Designing a nanobody against ribonucleotide reductase stimulatory protein

An isoleucine in a loop near the end of the chain marked the binding site on the target, ribonucleotide reductase stimulatory protein. The structures and binding effects described here were inferred by computation, not observed.

Target sequence: MQLVYFSGTGVTKRIAWRFDGRSLKEYDGGEYVLLFPSYGAPGQGLIPQPVQRFLEKHSGNLRAVAGVGNVTFGPDFCRGAEQVARHYNVPLLAAIDVHAQRHELDKIKRFLEGEKVESILPGA

Starting nanobody: QVQLVESGGGLVQPGGSLRLSCAASGFTFSYHAMNWYRQVPGQGLEWVTSISYLGYTGYADSVKGRFTVSRDNPKSTVSLQMNSLKPEDTGVYYCMALIIRRTIERHWGQGTQVTVSS

Predicted starting complex, target first:
């Protein structure tokens, strides 16, 4: 299973590189995990516009989500990734605060390799 | 088993200072972001500040330059230094631990009252 990512500043791209991730425009079909920046900064939408447009067209193959954000930007840390996971009824694998921790990377890797991985969303 | 206990609240005059402390137990403190929120009379719960597990900080605009958050990982404590206090800072201040284990968990302390009044 492939990783598909969106990246604005390069932080998300560096995480995606560990999994041979493809950008939104490089996606060629098939089942995927979506990784995107979910900072929730004041005055910005929770979900980047390119991600919203991509999901409008390609949600059928979405299997899981992971978010990258920064807890110091306020209370909406990874709220966009949570919303996508709930809306499409897929697991949220990780909510990464800037630098991915080993256990977060391991969860994503296990899911991409076909393992069942529990969502970090409460009540999922 | 996760416990958060705030202390250091009280009554202070405008322009005064207070230092809040939050003692944490029941989890690996150094792995998790810590947060301060406040309940201001007549308003909802308001985010005040966060400190990441790496020690990076962020503040609400209303407190920038007046408040300083810090953490002491060996002692499992987070502190909030509040300077130049204003009447609008009056409220109940809560410590919150953002713990991501199996699920996203937000654990709250009991709160400590801060009253800024002449």
């Amino acid at each position: 299973m492939q990783l598909v990512y969106f990246s604005g500043t390069g932080v998300t791209k560096r995480i995606a590189w560990r999994f041979d991730g493809r950008s939104l425009k490089e996606y060629d079909g098939g089942e995927y995990v979506l990784l995107f920046p979910s900072y929730g900064a004041p005055g910005q939408g929770l979900i980047p516009q390119p991600v919203q447009r991509f999901l409008e067209k390609h949600s059928g193959n979405l299997r899981a989500v992971a978010g990258v954000g920064n807890v110091t930007f306020g209370p909406d840390f990874c709220r966009g990734a949570e919303q996508v996971a709930r809306h499409y009824n897929v697991p949220l694998l990780a909510a990464i605060d800037v630098h991915a921790q080993r256990h977060e990377l391991d969860k994503i890797k296990r899911f991409l390799e076909g393992e069942k991985v529990e969502s970090i969303l409460p009540g999922a | 088993q996760v416990q958060l206990v705030e202390s250091g609240g009280g009554l202070v005059q405008p322009g005064g200072s207070l230092r809040l402390s939050c003692a944490a137990s029941g989890f690996t403190f150094s792995y998790h972001a810590m947060n301060w929120y406040r309940q201001v009379p007549g308003q909802g719960l308001e985010w005040v500040t966060s400190i990441s597990y790496l020690g990076y900080t962020g503040y609400a605009d209303s407190v920038k330059g007046r408040f300083t958050v810090s953490r002491d990982n060996p002692k499992s404590t987070v502190s909030l230094q509040m300077n130049s206090l204003k009447p609008e800072d009056t409220g109940v201040y809560y410590c919150m631990a953002l713990i991501i284990r199996r699920t996203i968990e937000r654990h709250w302390g009991q709160g400590t009252q801060v009253t800024v009044s002449s």

That isoleucine, Ile120, lay against the nanobody's CDR3, while a second target loop, from Asn70 to Phe77, met all three CDRs and the framework. Each trial mutated the incumbent, the best design so far. Below, mutated residues are the binder's and their contact partners are the target's. Numbering is sequential along each chain and follows no antibody scheme.

Trial 1. Thr57 in CDR2, which grazed Thr72, was changed to Asn, and Thr103 in CDR3, which rested on Ile120, Leu121 and Pro122, to Val. What the pair did to predicted binding was leave it essentially as it was, and the incumbent stayed. Both new residues kept the old contacts. Valine has nearly the shape of threonine, which suggested that the hydroxyl at 103 was dispensable.

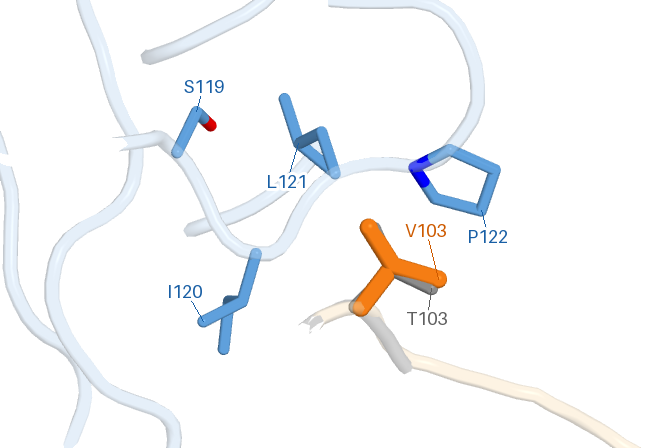
Thr103 to Val beside target Ser119 to Pro122, with the old side chain gray, the new one orange and target residues blue. These views use one predicted model apiece and draw its polar contacts as dashes; the text goes by what most predictions agree on, which may be fewer bonds.

Trial 2. Ile100 to Phe and Thr103 to Trp enlarged two CDR3 residues that leaned on Ile120. Think of this as a large downgrade to predicted binding; it was dropped. The complex could not be modelled with confidence. Two added aromatic side chains may have crowded the site, although neither was tested alone.

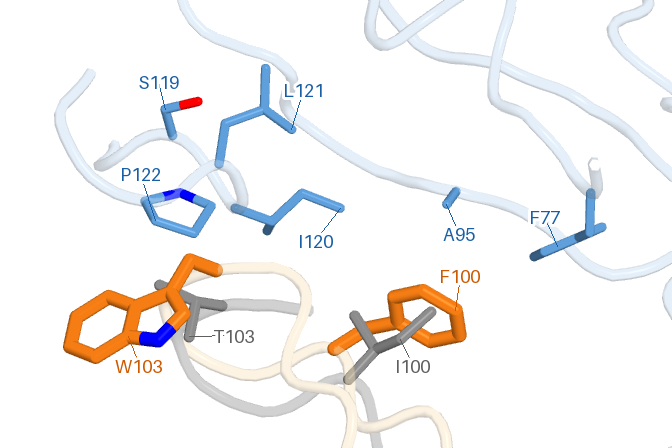
Ile100 to Phe and Thr103 to Trp, with target Phe77, Ala95 and Ser119 to Pro122.

Trial 3. Ser52 to Thr and Tyr53 to Asn in CDR2 accompanied Thr103 to Ser. Ser52 brushed Val71, Thr72 and Asp97, Tyr53 hydrogen-bonded to the His99 backbone and lay against Gln101, and Thr103 rested on Ile120 to Pro122. Predicted binding deteriorated sharply, and the incumbent remained. No reliable pose emerged. Serine offered less nonpolar surface at 103, but the CDR2 mutations could equally have been responsible.

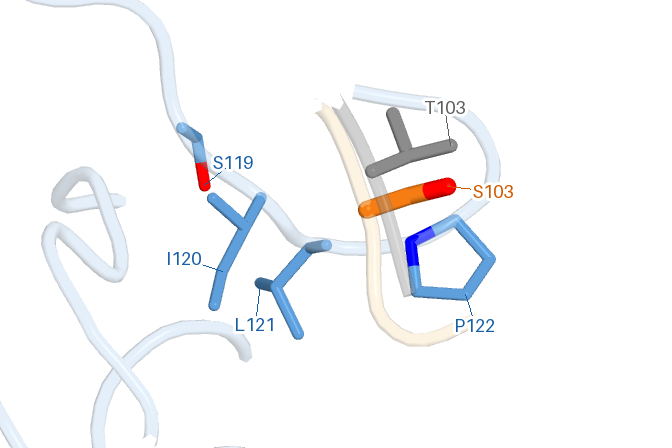
Thr103 to Ser, with target Ser119 to Pro122.

Trial 4. Tyr53 to Ser and Tyr56 to Arg replaced two CDR2 rings, the first contacting His99 and Gln101, the second only skimming Thr72. The predicted affinity exceeded the incumbent's, and both mutations were carried forward. Ser53 made no lasting contact, but Arg56 hydrogen-bonded to Asn70 and formed a salt bridge with Asp97. In CDR3, Ile104 took over Pro122 from Thr103. The new charge pair plausibly outweighed the lost Tyr53 contacts.

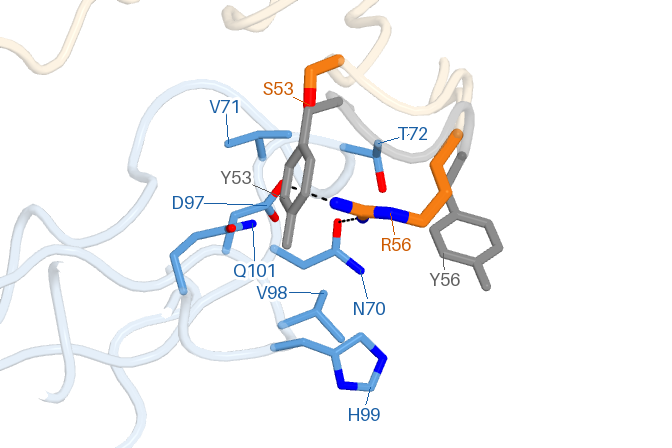
Tyr53 to Ser and Tyr56 to Arg, with target Asn70 to Thr72, Asp97 to His99 and Gln101.

Trial 5. Ala33 to Pro in CDR1 came with Arg102 to Met and Arg106 to Ala in CDR3. Ala33 sat against Val71, Arg102 grazed Ser119 and Ile120, and Arg106 formed a salt bridge with Glu82, close to the like-charged Arg79. In terms of predicted binding, this was a long step backward, and it was discarded. The pose was uncertain. Losing the salt bridge or constraining CDR1 with proline could each have contributed.

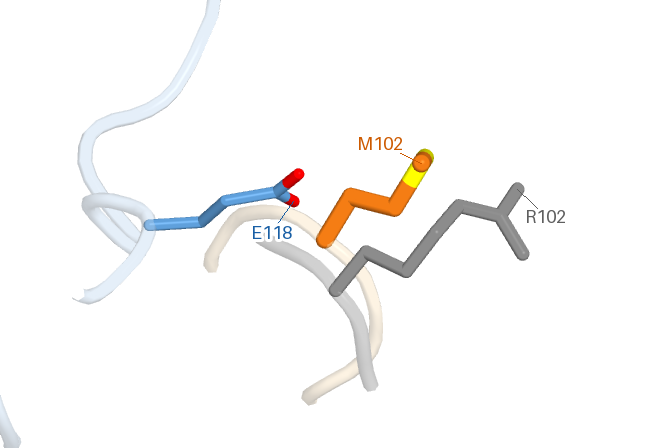
Arg102 to Met, laid onto the earlier design's pose, with target Glu118.

Trial 6. Arg56 to Lys, Ile100 to Asn and Thr103 to Gly were combined. Arg56 engaged Asn70 and Asp97, Ile100 lightly touched Phe77, Ala95 and Ile120, and Thr103 lay on Ile120 and Leu121. What they did to predicted binding was weaken it greatly, so none was kept. No dependable structure resulted. The variant probably gave up both polar pairing in CDR2 and nonpolar packing in CDR3.

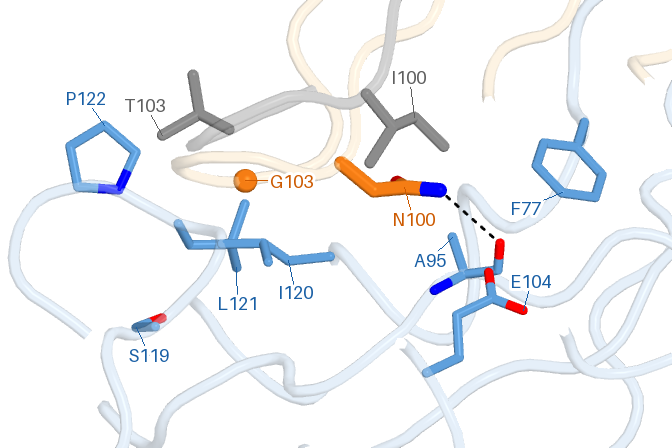
Ile100 to Asn and Thr103 to Gly, with target Phe77, Ala95, Glu104 and Ser119 to Pro122.

Trial 7. Tyr31 to Asn, Leu54 to Lys and Arg101 to Asp altered one residue in each CDR, none in steady contact with the target. Think of the trio as a predicted upgrade to binding; it became the incumbent. Of the three, only Asp101 reached the target, brushing Ile120. Elsewhere, the binder's Ile100 settled onto Phe77, its Arg106 hydrogen-bonded to the Phe77 backbone, and its Ile104 left Pro122. CDR3 may have seated better, but direct contacts did not explain the gain.

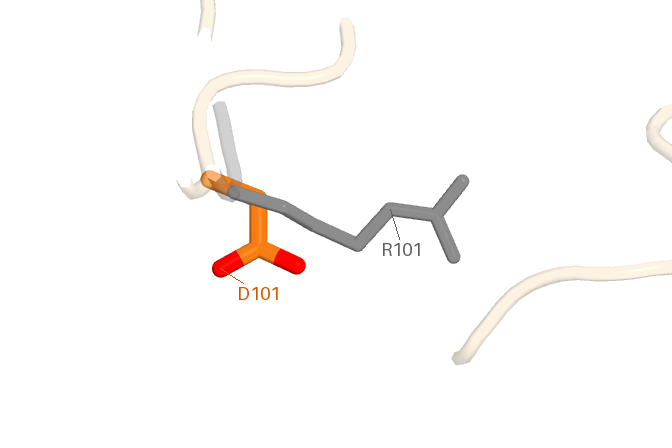
Arg101 to Asp, with no target residue near enough to be drawn.

Trial 8. Thr57, which grazed Thr72, and Thr103, which now rested on Ile120 and Pro122, were both changed to Tyr. Predicted binding improved, and both were retained. Tyr57 still only grazed Thr72, whereas Tyr103 lay against Glu118 and Ile120 and hydrogen-bonded to Glu118. A ring tipped with a hydroxyl suited this mixed nonpolar and acidic surface, making Tyr103 the likelier, though unproven, contributor.

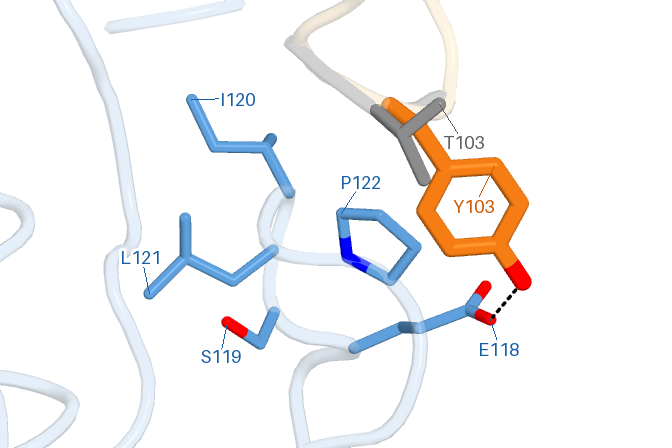
Thr103 to Tyr, with target Glu118 to Pro122.

Trial 9. Leu98 to Val shortened a CDR3 residue resting on Phe77, and Tyr103 to Pro replaced the ring contacting Glu118 and Ile120. The expected affinity trailed the incumbent's by far, and the pair was rejected. The model found no convincing pose. Valine may have fallen short of Phe77, while proline could not supply tyrosine's hydrogen bond and may have distorted the loop.

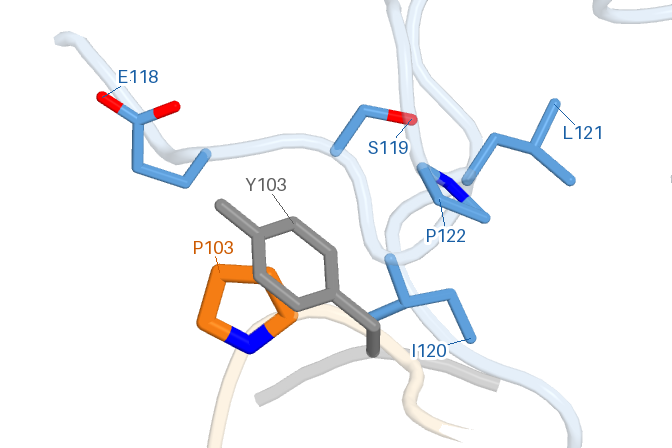
Tyr103 to Pro, with target Glu118 to Pro122.

Trial 10. Arg56 to Lys, Tyr57 to Asn and Gly58 to Met rewrote a stretch of CDR2. Arg56 held Asn70 and Asp97, and the other two skimmed Thr72. In terms of computed binding, this was a major step backward, leaving the incumbent in place. The binder could not be placed confidently. Disrupted pairing at 56 and added bulk at 58 were both possible causes.

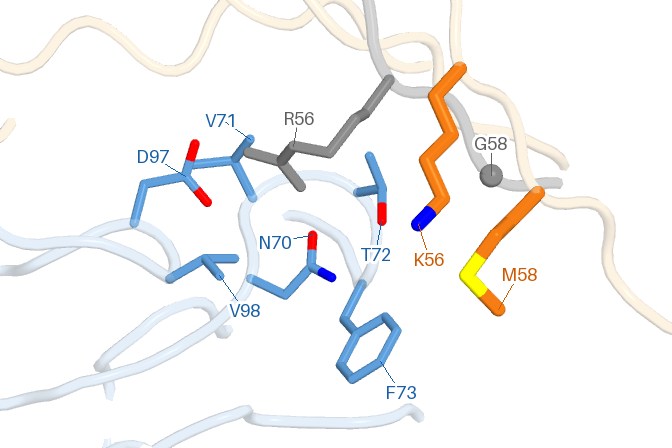
Arg56 to Lys and Gly58 to Met, with target Asn70 to Phe73, Asp97 and Val98.

Trial 11. Arg56 to Lys was paired with Arg102 to Asn. Arg56 engaged Asn70 and Asp97, and Arg102 by now formed a salt bridge with Glu118. What this did to modelled binding was weaken it, and it was set aside. Lys56 merely grazed Thr72, and Asn102 brushed Ser119 and Ile120. The binder's Tyr103 and Arg106 also lost their packing against Glu118 and Arg79, respectively. Positive charge alone seemed insufficient at 56, perhaps because arginine's broad guanidinium group can span two partners, though the lost Glu118 bridge may also have mattered.

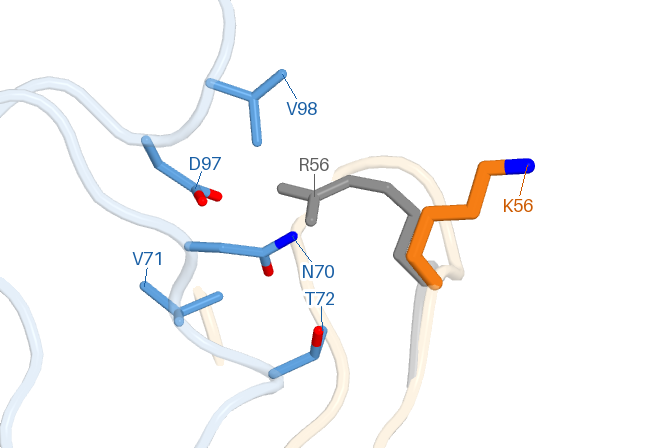
Arg56 to Lys, with target Asn70 to Thr72, Asp97 and Val98.

Trial 12. Ser52 to Ala and Ile104 to Val each trimmed a side chain. Ser52 brushed Val71, Thr72 and Asp97, while Ile104 in CDR3 lay against Ile120 and shared a backbone-to-backbone hydrogen bond with it. Think of the pair as a downgrade to predicted binding; the incumbent stood. Both positions kept their contacts, leaving the loss unexplained, though valine may have packed less fully.

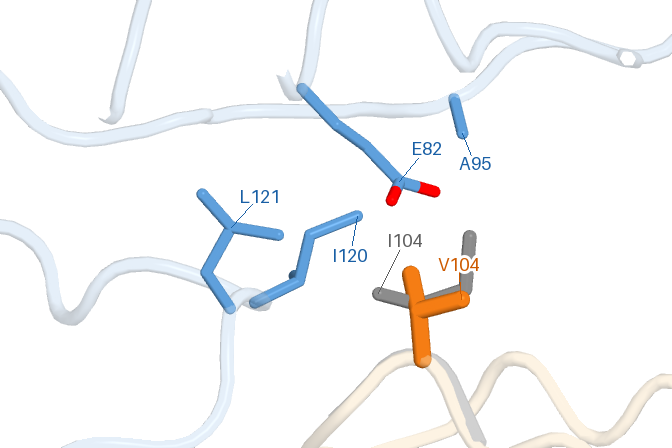
Ile104 to Val, with target Glu82, Ala95, Ile120 and Leu121.

Trial 13. Ser50 to Phe in CDR2 joined Asp101 to Met and Arg106 to Tyr. Ser50 hydrogen-bonded to the Val71 backbone, Asp101 grazed Ile120, and Arg106 lay against Arg79 while pairing with Glu82. Predicted binding deteriorated severely, and nothing was retained. No trustworthy pose was obtained. Phenylalanine could not replace the serine's hydrogen bond, nor tyrosine the salt bridge, and either loss may have counted.

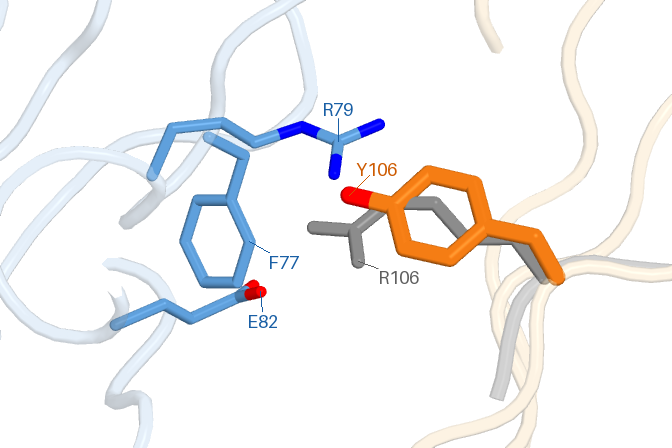
Arg106 to Tyr, laid onto the earlier design's pose, with target Phe77, Arg79 and Glu82.

Trial 14. Ser52 to Gly, Leu98 to Ile and Tyr103 to Lys were made together. Ser52 brushed Val71, Thr72 and Asp97, Leu98 rested on Phe77, and Tyr103 contacted Glu118 and Ile120. The predicted affinity fell far below the incumbent's, and the variant was dropped. Gly52 grazed only Thr72, and Ile98 still met Phe77. Lys103 formed a salt bridge with Glu118, hydrogen-bonded to the Ser119 backbone and lay on Ile120. However, the binder's Ile100 left Phe77, and its Ser50 lost the bond to Val71 as Ser50 and Arg56 settled against Thr72. The new contacts apparently could not compensate.

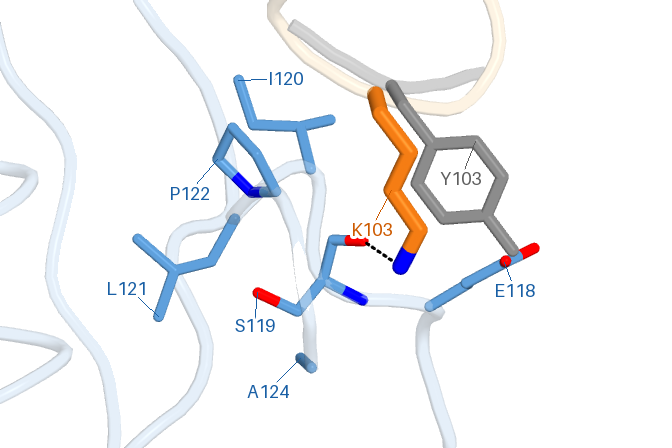
Tyr103 to Lys, with target Glu118 to Pro122 and Ala124.

Trial 15. Gly58 to Thr added a side chain where the binder skimmed Thr72, and Leu98 to Gly removed one that rested on Phe77. In terms of predicted binding, this was a large step backward, and it was not adopted. The pose was unreliable. A gap beside Phe77 or crowding near Thr72 could have been the cause.

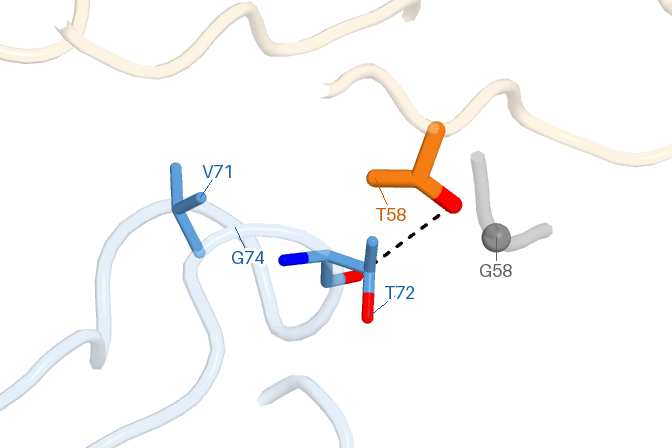
Gly58 to Thr, with target Val71, Thr72 and Gly74.

The best design was therefore that of trial 8, carrying Tyr31 to Asn, Tyr53 to Ser, Leu54 to Lys, Tyr56 to Arg, Thr57 to Tyr, Arg101 to Asp and Thr103 to Tyr. It was predicted to bind far better than the start, with a confidently modelled interface.

Final nanobody: QVQLVESGGGLVQPGGSLRLSCAASGFTFSNHAMNWYRQVPGQGLEWVTSISSKGRYGYADSVKGRFTVSRDNPKSTVSLQMNSLKPEDTGVYYCMALIIDRYIERHWGQGTQVTVSS

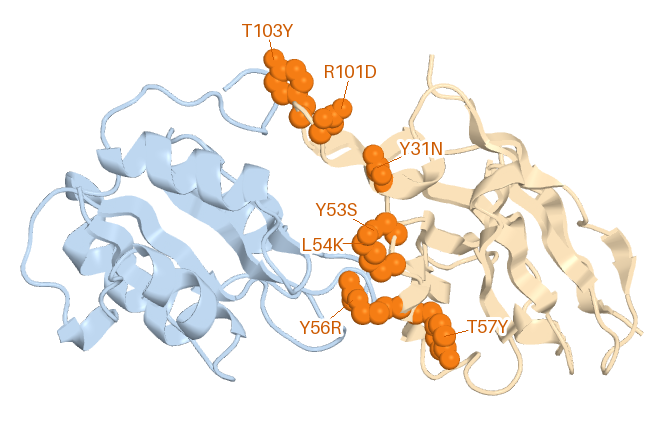
The final complex, with the target pale blue, the binder pale orange and side chains that differ from the start as orange spheres.

The predictions favored a binder with nonpolar packing supported by well-placed polar groups. Its Leu98 and Ile100 covered the target's Phe77, Ala33 met Val71, framework Tyr37 and Trp47 met Pro75, and Ile104 held Ile120 through both side chain and backbone. Arginines at binder positions 56, 102 and 106 paired with the target's Asp97, Glu118 and Glu82, respectively. A small hydroxyl side chain suited position 50, facing the Val71 backbone, and tyrosine suited 103, between Glu118 and Ile120. The predictions disfavored variants with lysine at 56, a side chain at 58, proline in the contact loops, or replacements for Ser52, Leu98, Ile100, Ile104 or Arg106. Because mutations always came in groups, these preferences were inferences rather than isolated effects.